Student: The target is a bacterial DNA binding HTH domain-containing protein: MPPIAKDRIERAARIYASNHDAGSALGIAPGSFSRLCRRYGIETPQARKRRQRSEWTQDHFSLHNREEQ

The starting binder is a nanobody: QVQLVESGGGLVQAGGSLRLSCAVSGRTLSIDAVGWFRQAPGKEREFVAGIFWDDNETYVADSAKGRFTISRDNAKNSVYLQMDSLKPEDTALYYCAARGVGVVGPYYDPSAYNYWGQGTQVTVSS

Modelled complex:
């Protein structure tokens, strides 16, 4: 099979909510998908969720958790 | 926001082993990956090995494959570089670096890492 173009990998990372679904859309394993993303500097769906969760935790931690202690 | 402290460097004979440690502190929930880079005199910094926080996937440069192993101890927030079968060519200042979530760039690119330690010297004598 020819190498998967970077554009296709970028679009899959943007479109799908998980590394599994993005990998399936490209016909490759989720681990292969994440390795390609990391080689190209593309944020994976899983990393995007982690970033968004981190931002949420920061907001709620400063408003709720610190004040209670 | 994130502090990195390397240790474990030193002088070792060719064929020997050394284990580098990187203590990671501060806002560690915002880290995406930690990597080891090295810089020999007169050369640019080069990627040695890295580990991603969310799935513990590791990456090792071709020059170090089969000889170096990166690992992580979540309880201690520490990352280790086990270096076996050391060669004089491995002599360099070794840096621990971290990239925050949302930073863009390939895993091997030093510009994709926004937190850096001060470095620990590894010297391999023949």
């Amino acid at each position: 099979m020819p190498p998967i173009a970077k554009d296709r990998i970028e679009r899959a990372a943007r479109i799908y909510a998980s590394n599994h679904d993005a990998g399936s859309a490209l016909g490759i394993a989720p681990g292969s998908f994440s390795r390609l993303c990391r080689r190209y500097g593309i944020e994976t769906p899983q990393a995007r969720k982690r970033r968004q969760r981190s931002e949420w935790t920061q907001d709620h931690f400063s408003l709720h958790n610190r004040e209670e202690q | 926001q994130v502090q990195l402290v390397e240790s474990g460097g030193g002088l070792v004979q060719a064929g020997g082993s050394l284990r580098l440690s990187c203590a990671v502190s501060g806002r560690t929930l915002s880290i995406d990956a930690v990597g080891w880079f090295r810089q020999a005199p007169g050369k640019e910094r080069e990627f040695v090995a890295g580990i991603f926080w969310d799935d513990n996937e590791t990456y090792v440069a071709d020059s170090a494959k089969g000889r170096f192993t990166i690992s992580r101890d979540n309880a201690k927030n520490s990352v280790y570089l086990q270096m076996d079968s050391l060669k004089p060519e491995d002599t360099a200042l070794y840096y621990c670096a971290a990239r925050g979530v949302g930073v863009v760039g390939p895993y091997y690119d030093p510009s994709a890492y926004n937190y850096w330690g001060q470095g620990t010297q590894v010297t391999v004598s023949s």

Where do they meet?

Tutor: At a mostly helical target surface rich in arginine: R35, R38, R39, R50 and R51. The binder's CDR1 reaches R50, CDR2 faces R35 and R38, and CDR3 lies against R38, R39, R50 and R51. Numbering is sequential along each chain, rather than by an antibody scheme. All structures and outcomes here are computed, with no experimental confirmation. Each candidate mutates the best binder so far, called the template.

Student: Is the interaction likely to be reinforced by W53T and P106Y? Binder W53 grazes target R50, and P106 skims target R38 through G41.

Tutor: No, likely greatly undermined. The candidate cannot be placed reliably, and those light contacts don't explain why.

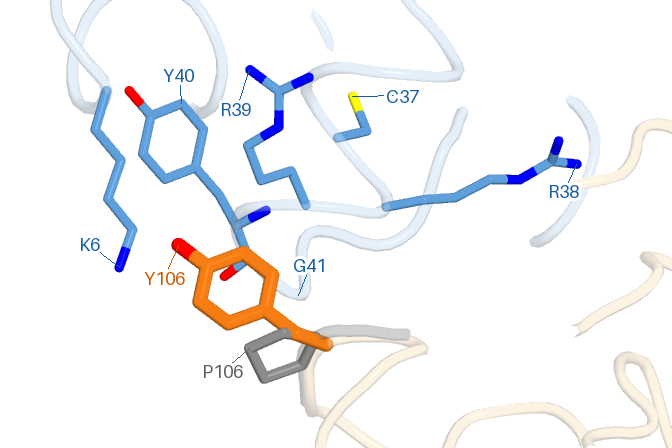
P106Y overlaid on the template's pose near target R38 through G41, with the old side chain gray, the new one orange and target residues blue. Here and below, any dashes link polar atoms that lie close in one sampled model; only those that persist from model to model count as bonds in the text.

Student: Is R27T, D32W, D55E and V101I better, worse or the same? R27 brushes target Q58, and D32 brushes A47 and R50. D55 forms a salt bridge with target R38, while V101 rests against R50 and R51.

Tutor: Far worse, as predicted. No dependable pose emerges, so the loss can't be traced to any one mutation.

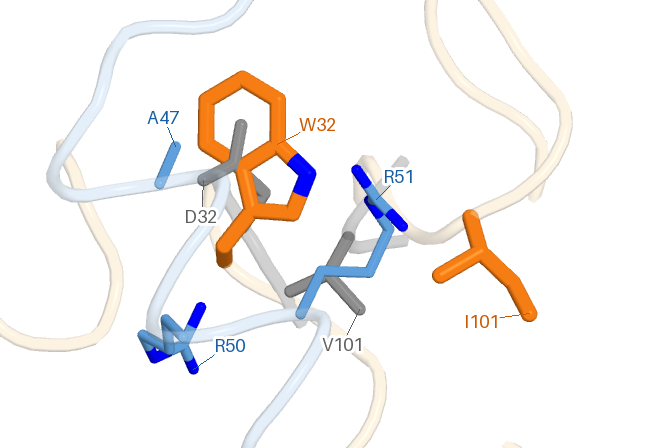
V101I and D32W overlaid on the template's pose, beside target A47, R50 and R51.

Student: Do L29S, I31T, W53S and V101E weaken the interaction? L29 and I31 make backbone hydrogen bonds to target R50, which W53 grazes and V101 leans on.

Tutor: Yes, predicted binding weakens. Binder S29 keeps its bond, but T31 does not. E101 hydrogen-bonds to target S54 and stays against R51, but leaves R50. A looser hold on R50 may be the cost.

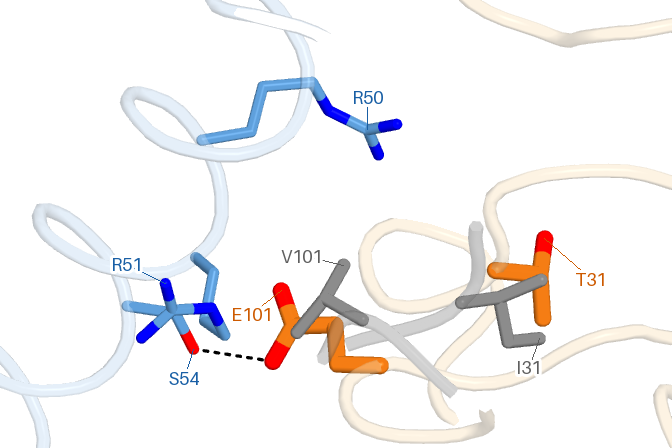
V101E and I31T with target R50, R51 and S54.

Student: Should R27F with Y107F be avoided? R27 brushes target Q58. Y107 lies against target R38 and R39, with a backbone-to-backbone hydrogen bond to R38.

Tutor: Yes, expected binding drops. Binder F107 keeps those contacts and F27 settles against target T57 and Q58, so the contacts leave the drop unexplained.

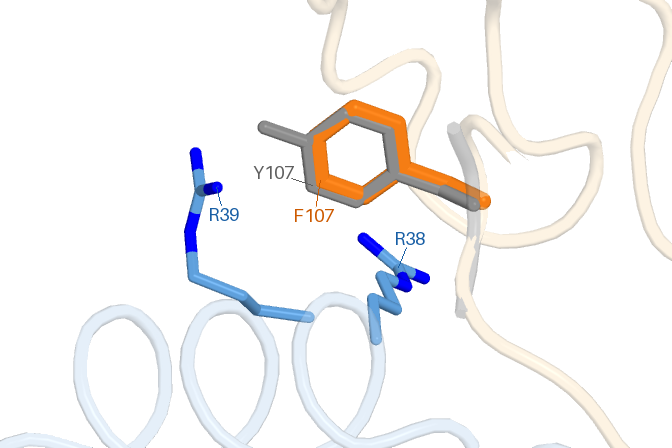
Y107F with target R38 and R39.

Student: Are E57D and V104L likely to reinforce the interaction? E57 forms a salt bridge with target R35, and V104 just reaches G41.

Tutor: Yes, likely reinforced, and this becomes the template. Binder D57 keeps the bridge, T58 gains a backbone hydrogen bond to target R35, and L104 lightly touches G41 and E43. Aspartate is one carbon shorter than glutamate and may draw the backbone toward R35, though either mutation could be responsible.

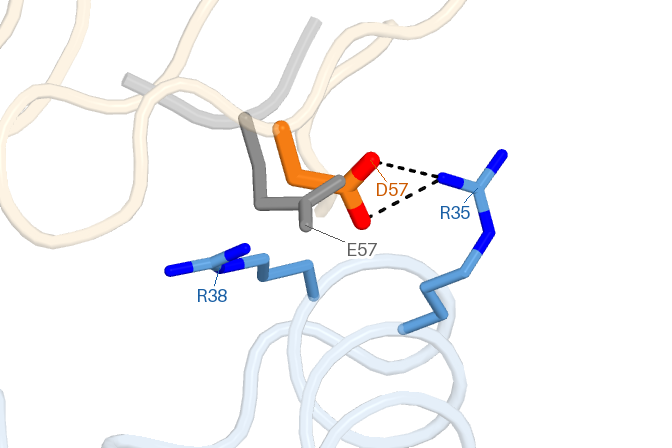
E57D with target R35 and R38.

Student: How does I31V, D32S, G105Q and P106N compare with this template? Target R50 now has a salt bridge from D32, besides I31's backbone bond. G105 skims target R38 and G41, and P106 rests on G41.

Tutor: Predicted binding is far worse, with no reliable pose. Removing the acid may matter, as may replacing glycine and proline, which often set a loop's shape.

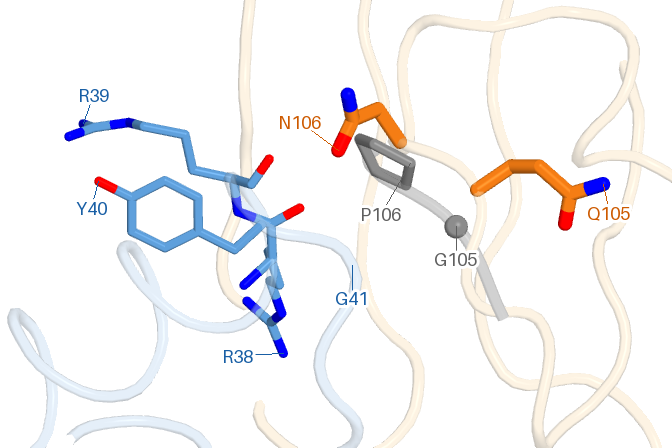
P106N and G105Q with target R38, R39, Y40 and G41.

Student: Do S30T, W53S, G100L and V101L weaken the interaction? S30 grazes target S54, and W53 grazes R50. G100 has no lasting contact, and V101 sits against target R50 and R51.

Tutor: No, the modelled interaction tightens, and all four carry forward. Binder L101 adds target A47 to its packing, T30 and S53 brush R50, and L100 has no stable partner. Binder D54 switches its salt bridge from target R38 to R50, while D32 loses its own. Leucine's longer reach may suit the nonpolar surface of A47 and the arginine stems, but its contribution isn't isolated.

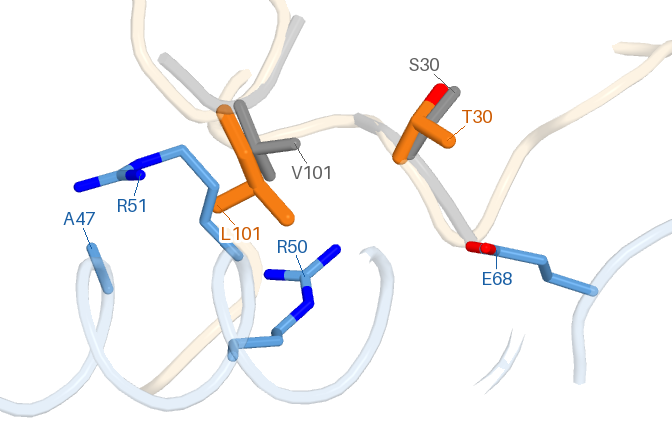
V101L and S30T, with the old binder overlaid on the new pose, near target A47, R50, R51 and E68.

Student: Should D57E with L101E be avoided? D57 both packs and pairs charges with target R35, and L101 covers A47, R50 and R51.

Tutor: Yes, computed binding drops sharply. Binder E57 keeps the bridge without the packing, and D54 regains its bridge to target R38. E101 trades target A47 and R50 for a hydrogen bond to S54. Even among arginines, position 101 seems to need nonpolar contact more than negative charge.

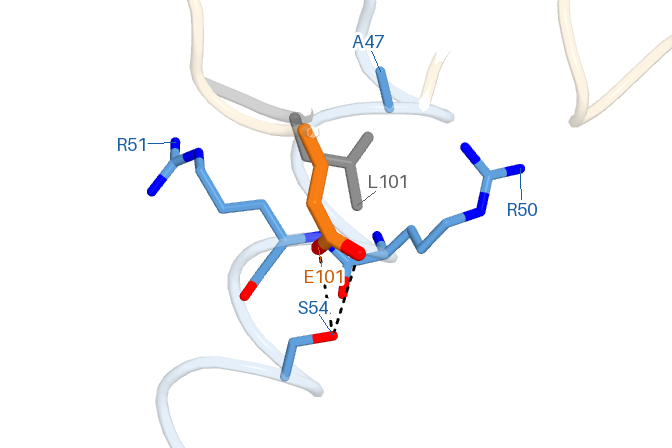
L101E with target A47, R50, R51 and S54.

Student: Are L101F and Y108R likely to reinforce binding? L101 covers that same patch, and Y108 just reaches target R39.

Tutor: No, it is likely severely undermined. Binder F101 keeps the packing, but R108 puts a positive charge near target R39. Binder L29 and I31 lose their bonds to target R50, though G105 gains a backbone bond with G41. Repulsion, or the bulkier ring displacing CDR1, could be responsible.

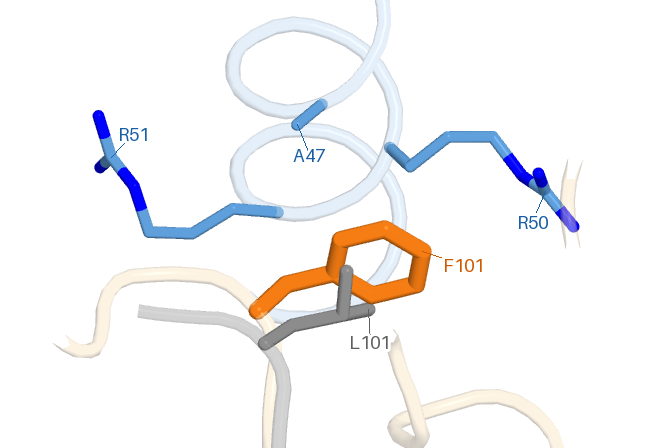
L101F with target A47, R50 and R51.

Student: Is T58H with Y59R better, worse or the same? T58's backbone bonds to target R35. Y59 lies against target R35 and R38 and hydrogen-bonds to R38.

Tutor: Far worse in the prediction, with no trustworthy placement. An arginine between two target arginines plausibly replaces a snug aromatic contact with repulsion.

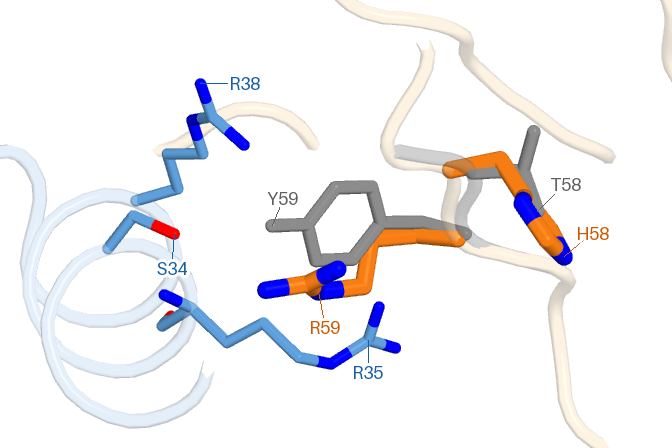
Y59R and T58H overlaid on the template's pose, beside target S34, R35 and R38.

Student: Do G26L, L29F, D54S and L101I weaken the interaction? G26 has no stable contact. L29 bonds to target R50 and rests on E68 and Q69. D54 meets target Q46 and bridges to R50, and L101 covers A47, R50 and R51.

Tutor: Yes, it is predicted to weaken. Binder F29 loses steady contact, and I101 loses target A47. S54 hydrogen-bonds to target R38 and lies against R50, whose salt bridge passes back to binder D32. These replacements apparently don't repay the losses.

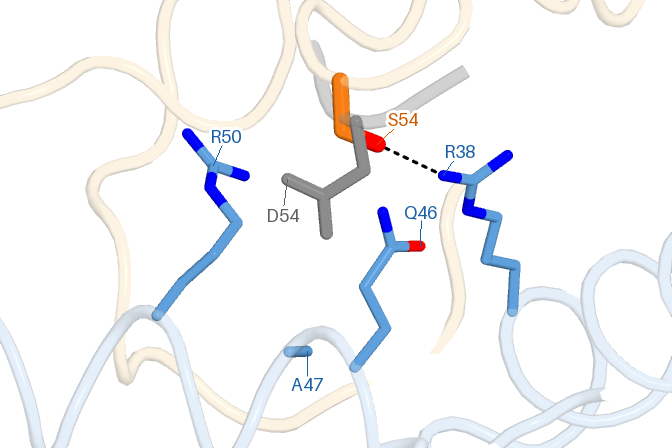
D54S with target R38, Q46, A47 and R50.

Student: Should T28Y with D55L be avoided? T28 has no regular partner, while D55 pairs with target R38.

Tutor: Yes, expected binding falls steeply, and the pose is uncertain. Leucine cannot form that salt bridge, which makes D55L the likelier cause.

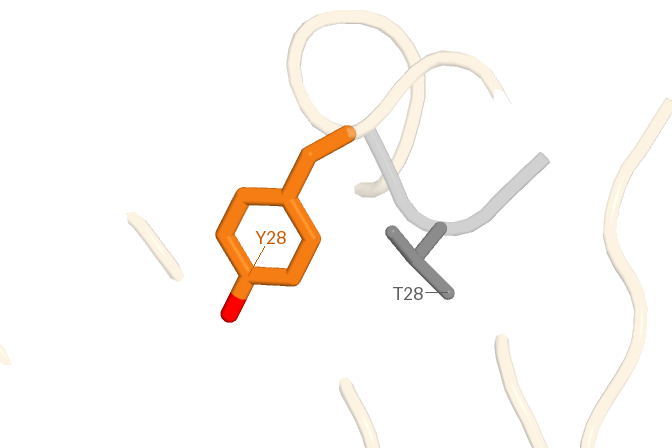
T28Y, with no target residue close enough to draw.

Student: Are D55Y, Y59D, L104A and P106Y likely to reinforce the interaction? D55 and Y59 hold target R38, with Y59 also on R35. L104 and P106 lightly touch the target around G41.

Tutor: No, likely heavily undermined, leaving no credible pose. Removing two partners of target R38 at once may be too costly.

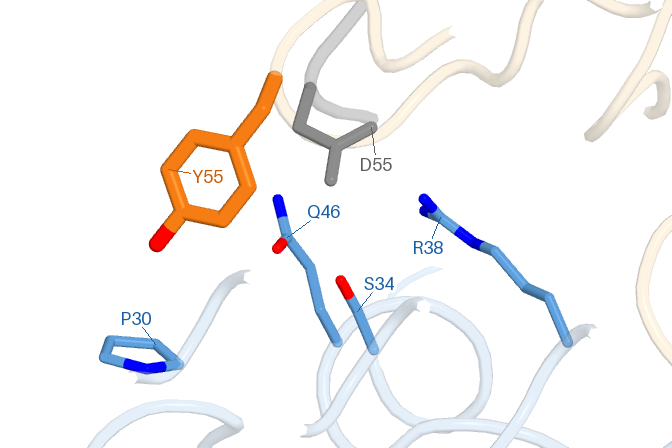
D55Y overlaid on the template's pose, near target P30, S34, R38 and Q46.

Student: Is Y59I with Y108F better, worse or the same? Y59 spans target R35 and R38, and Y108 grazes R39.

Tutor: Far worse, as computed. Binder F108 keeps its light touch, but I59 loses steady contact. New links from binder D54 to target Q46 and from D57 to R38 apparently don't compensate. This suggests that tyrosine's flat ring and hydroxyl suit these arginines better than a branched aliphatic chain.

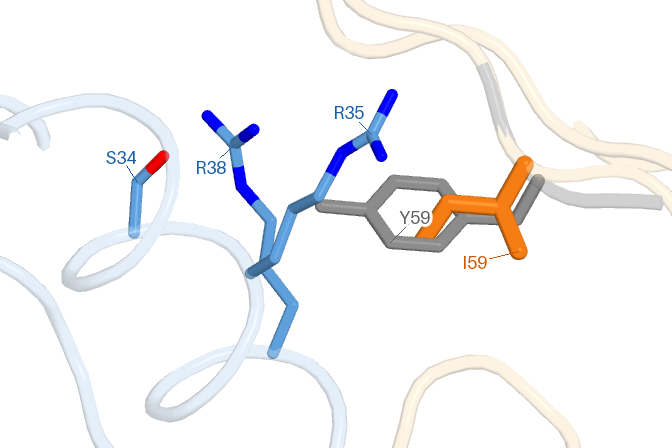
Y59I with target S34, R35 and R38.

Student: Do T28R and Y107Q weaken the interaction? T28 lacks a stable contact, while Y107 lies along target R38 and R39.

Tutor: Yes, predicted binding weakens greatly. Binder R28 finds no partner. Q107 keeps the backbone bond to target R38 and adds a hydrogen bond to R39's backbone, but the packing disappears. The ring is probably worth more than that extra bond.

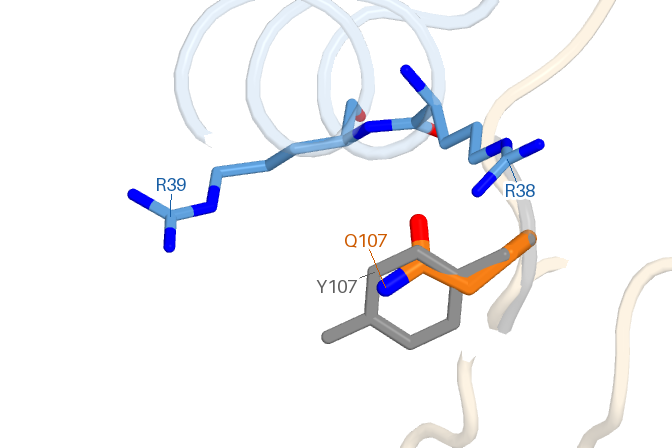
Y107Q with target R38 and R39.

Student: Should L29E, F52Y, N56G and G105R be avoided? L29 bonds to target R50 and rests on E68 and Q69. F52 lies against target R38, N56 has no lasting contact, and G105 skims R38 and G41.

Tutor: No, they boost predicted binding and join the template. Binder E29 keeps only the backbone bond, while Y52 and R105 keep their predecessors' contacts. Binder L104 now packs against target E43, and P106 against R39. A better seated CDR3 or an acid near R50 may help, but the credit can't be divided.

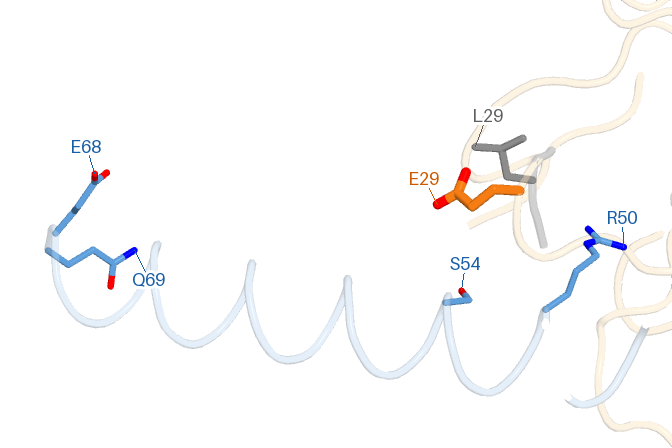
L29E with target R50, S54, E68 and Q69.

Student: Which design is best overall?

Tutor: That candidate, with a confidently modelled interface and far better predicted binding than the start. It carries L29E, S30T, F52Y, W53S, N56G, E57D, G100L, V101L, V104L and G105R.

Its sequence is: QVQLVESGGGLVQAGGSLRLSCAVSGRTETIDAVGWFRQAPGKEREFVAGIYSDDGDTYVADSAKGRFTISRDNAKNSVYLQMDSLKPEDTALYYCAARLLGVLRPYYDPSAYNYWGQGTQVTVSS

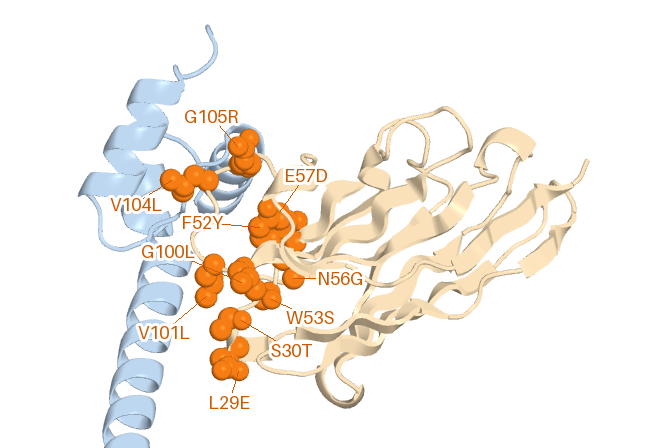
The whole final complex, with the target pale blue, the binder pale orange and side chains that differ from the start as orange spheres.

Student: What does this target want from a binder?

Tutor: The predictions favor meeting its arginines with acids at their charged tips and rings or nonpolar chains along their sides. Binder aspartates 54, 55 and 57 pair with target R50, R38 and R35, respectively. Tyrosines 59 and 107 and an aromatic at 52 surround target R38, while leucine 101 covers A47, R50 and R51. The binder's backbone bonds also look worth preserving, from 29 and 31 to target R50 and from 58 to R35.

The predictions disfavor replacing binder D55 or Y59, losing the ring at 107, glutamate at 101 and arginine at 108. Every candidate replacing binder P106 also fares far worse. Because the mutations always come in groups, each single-position preference remains an inference.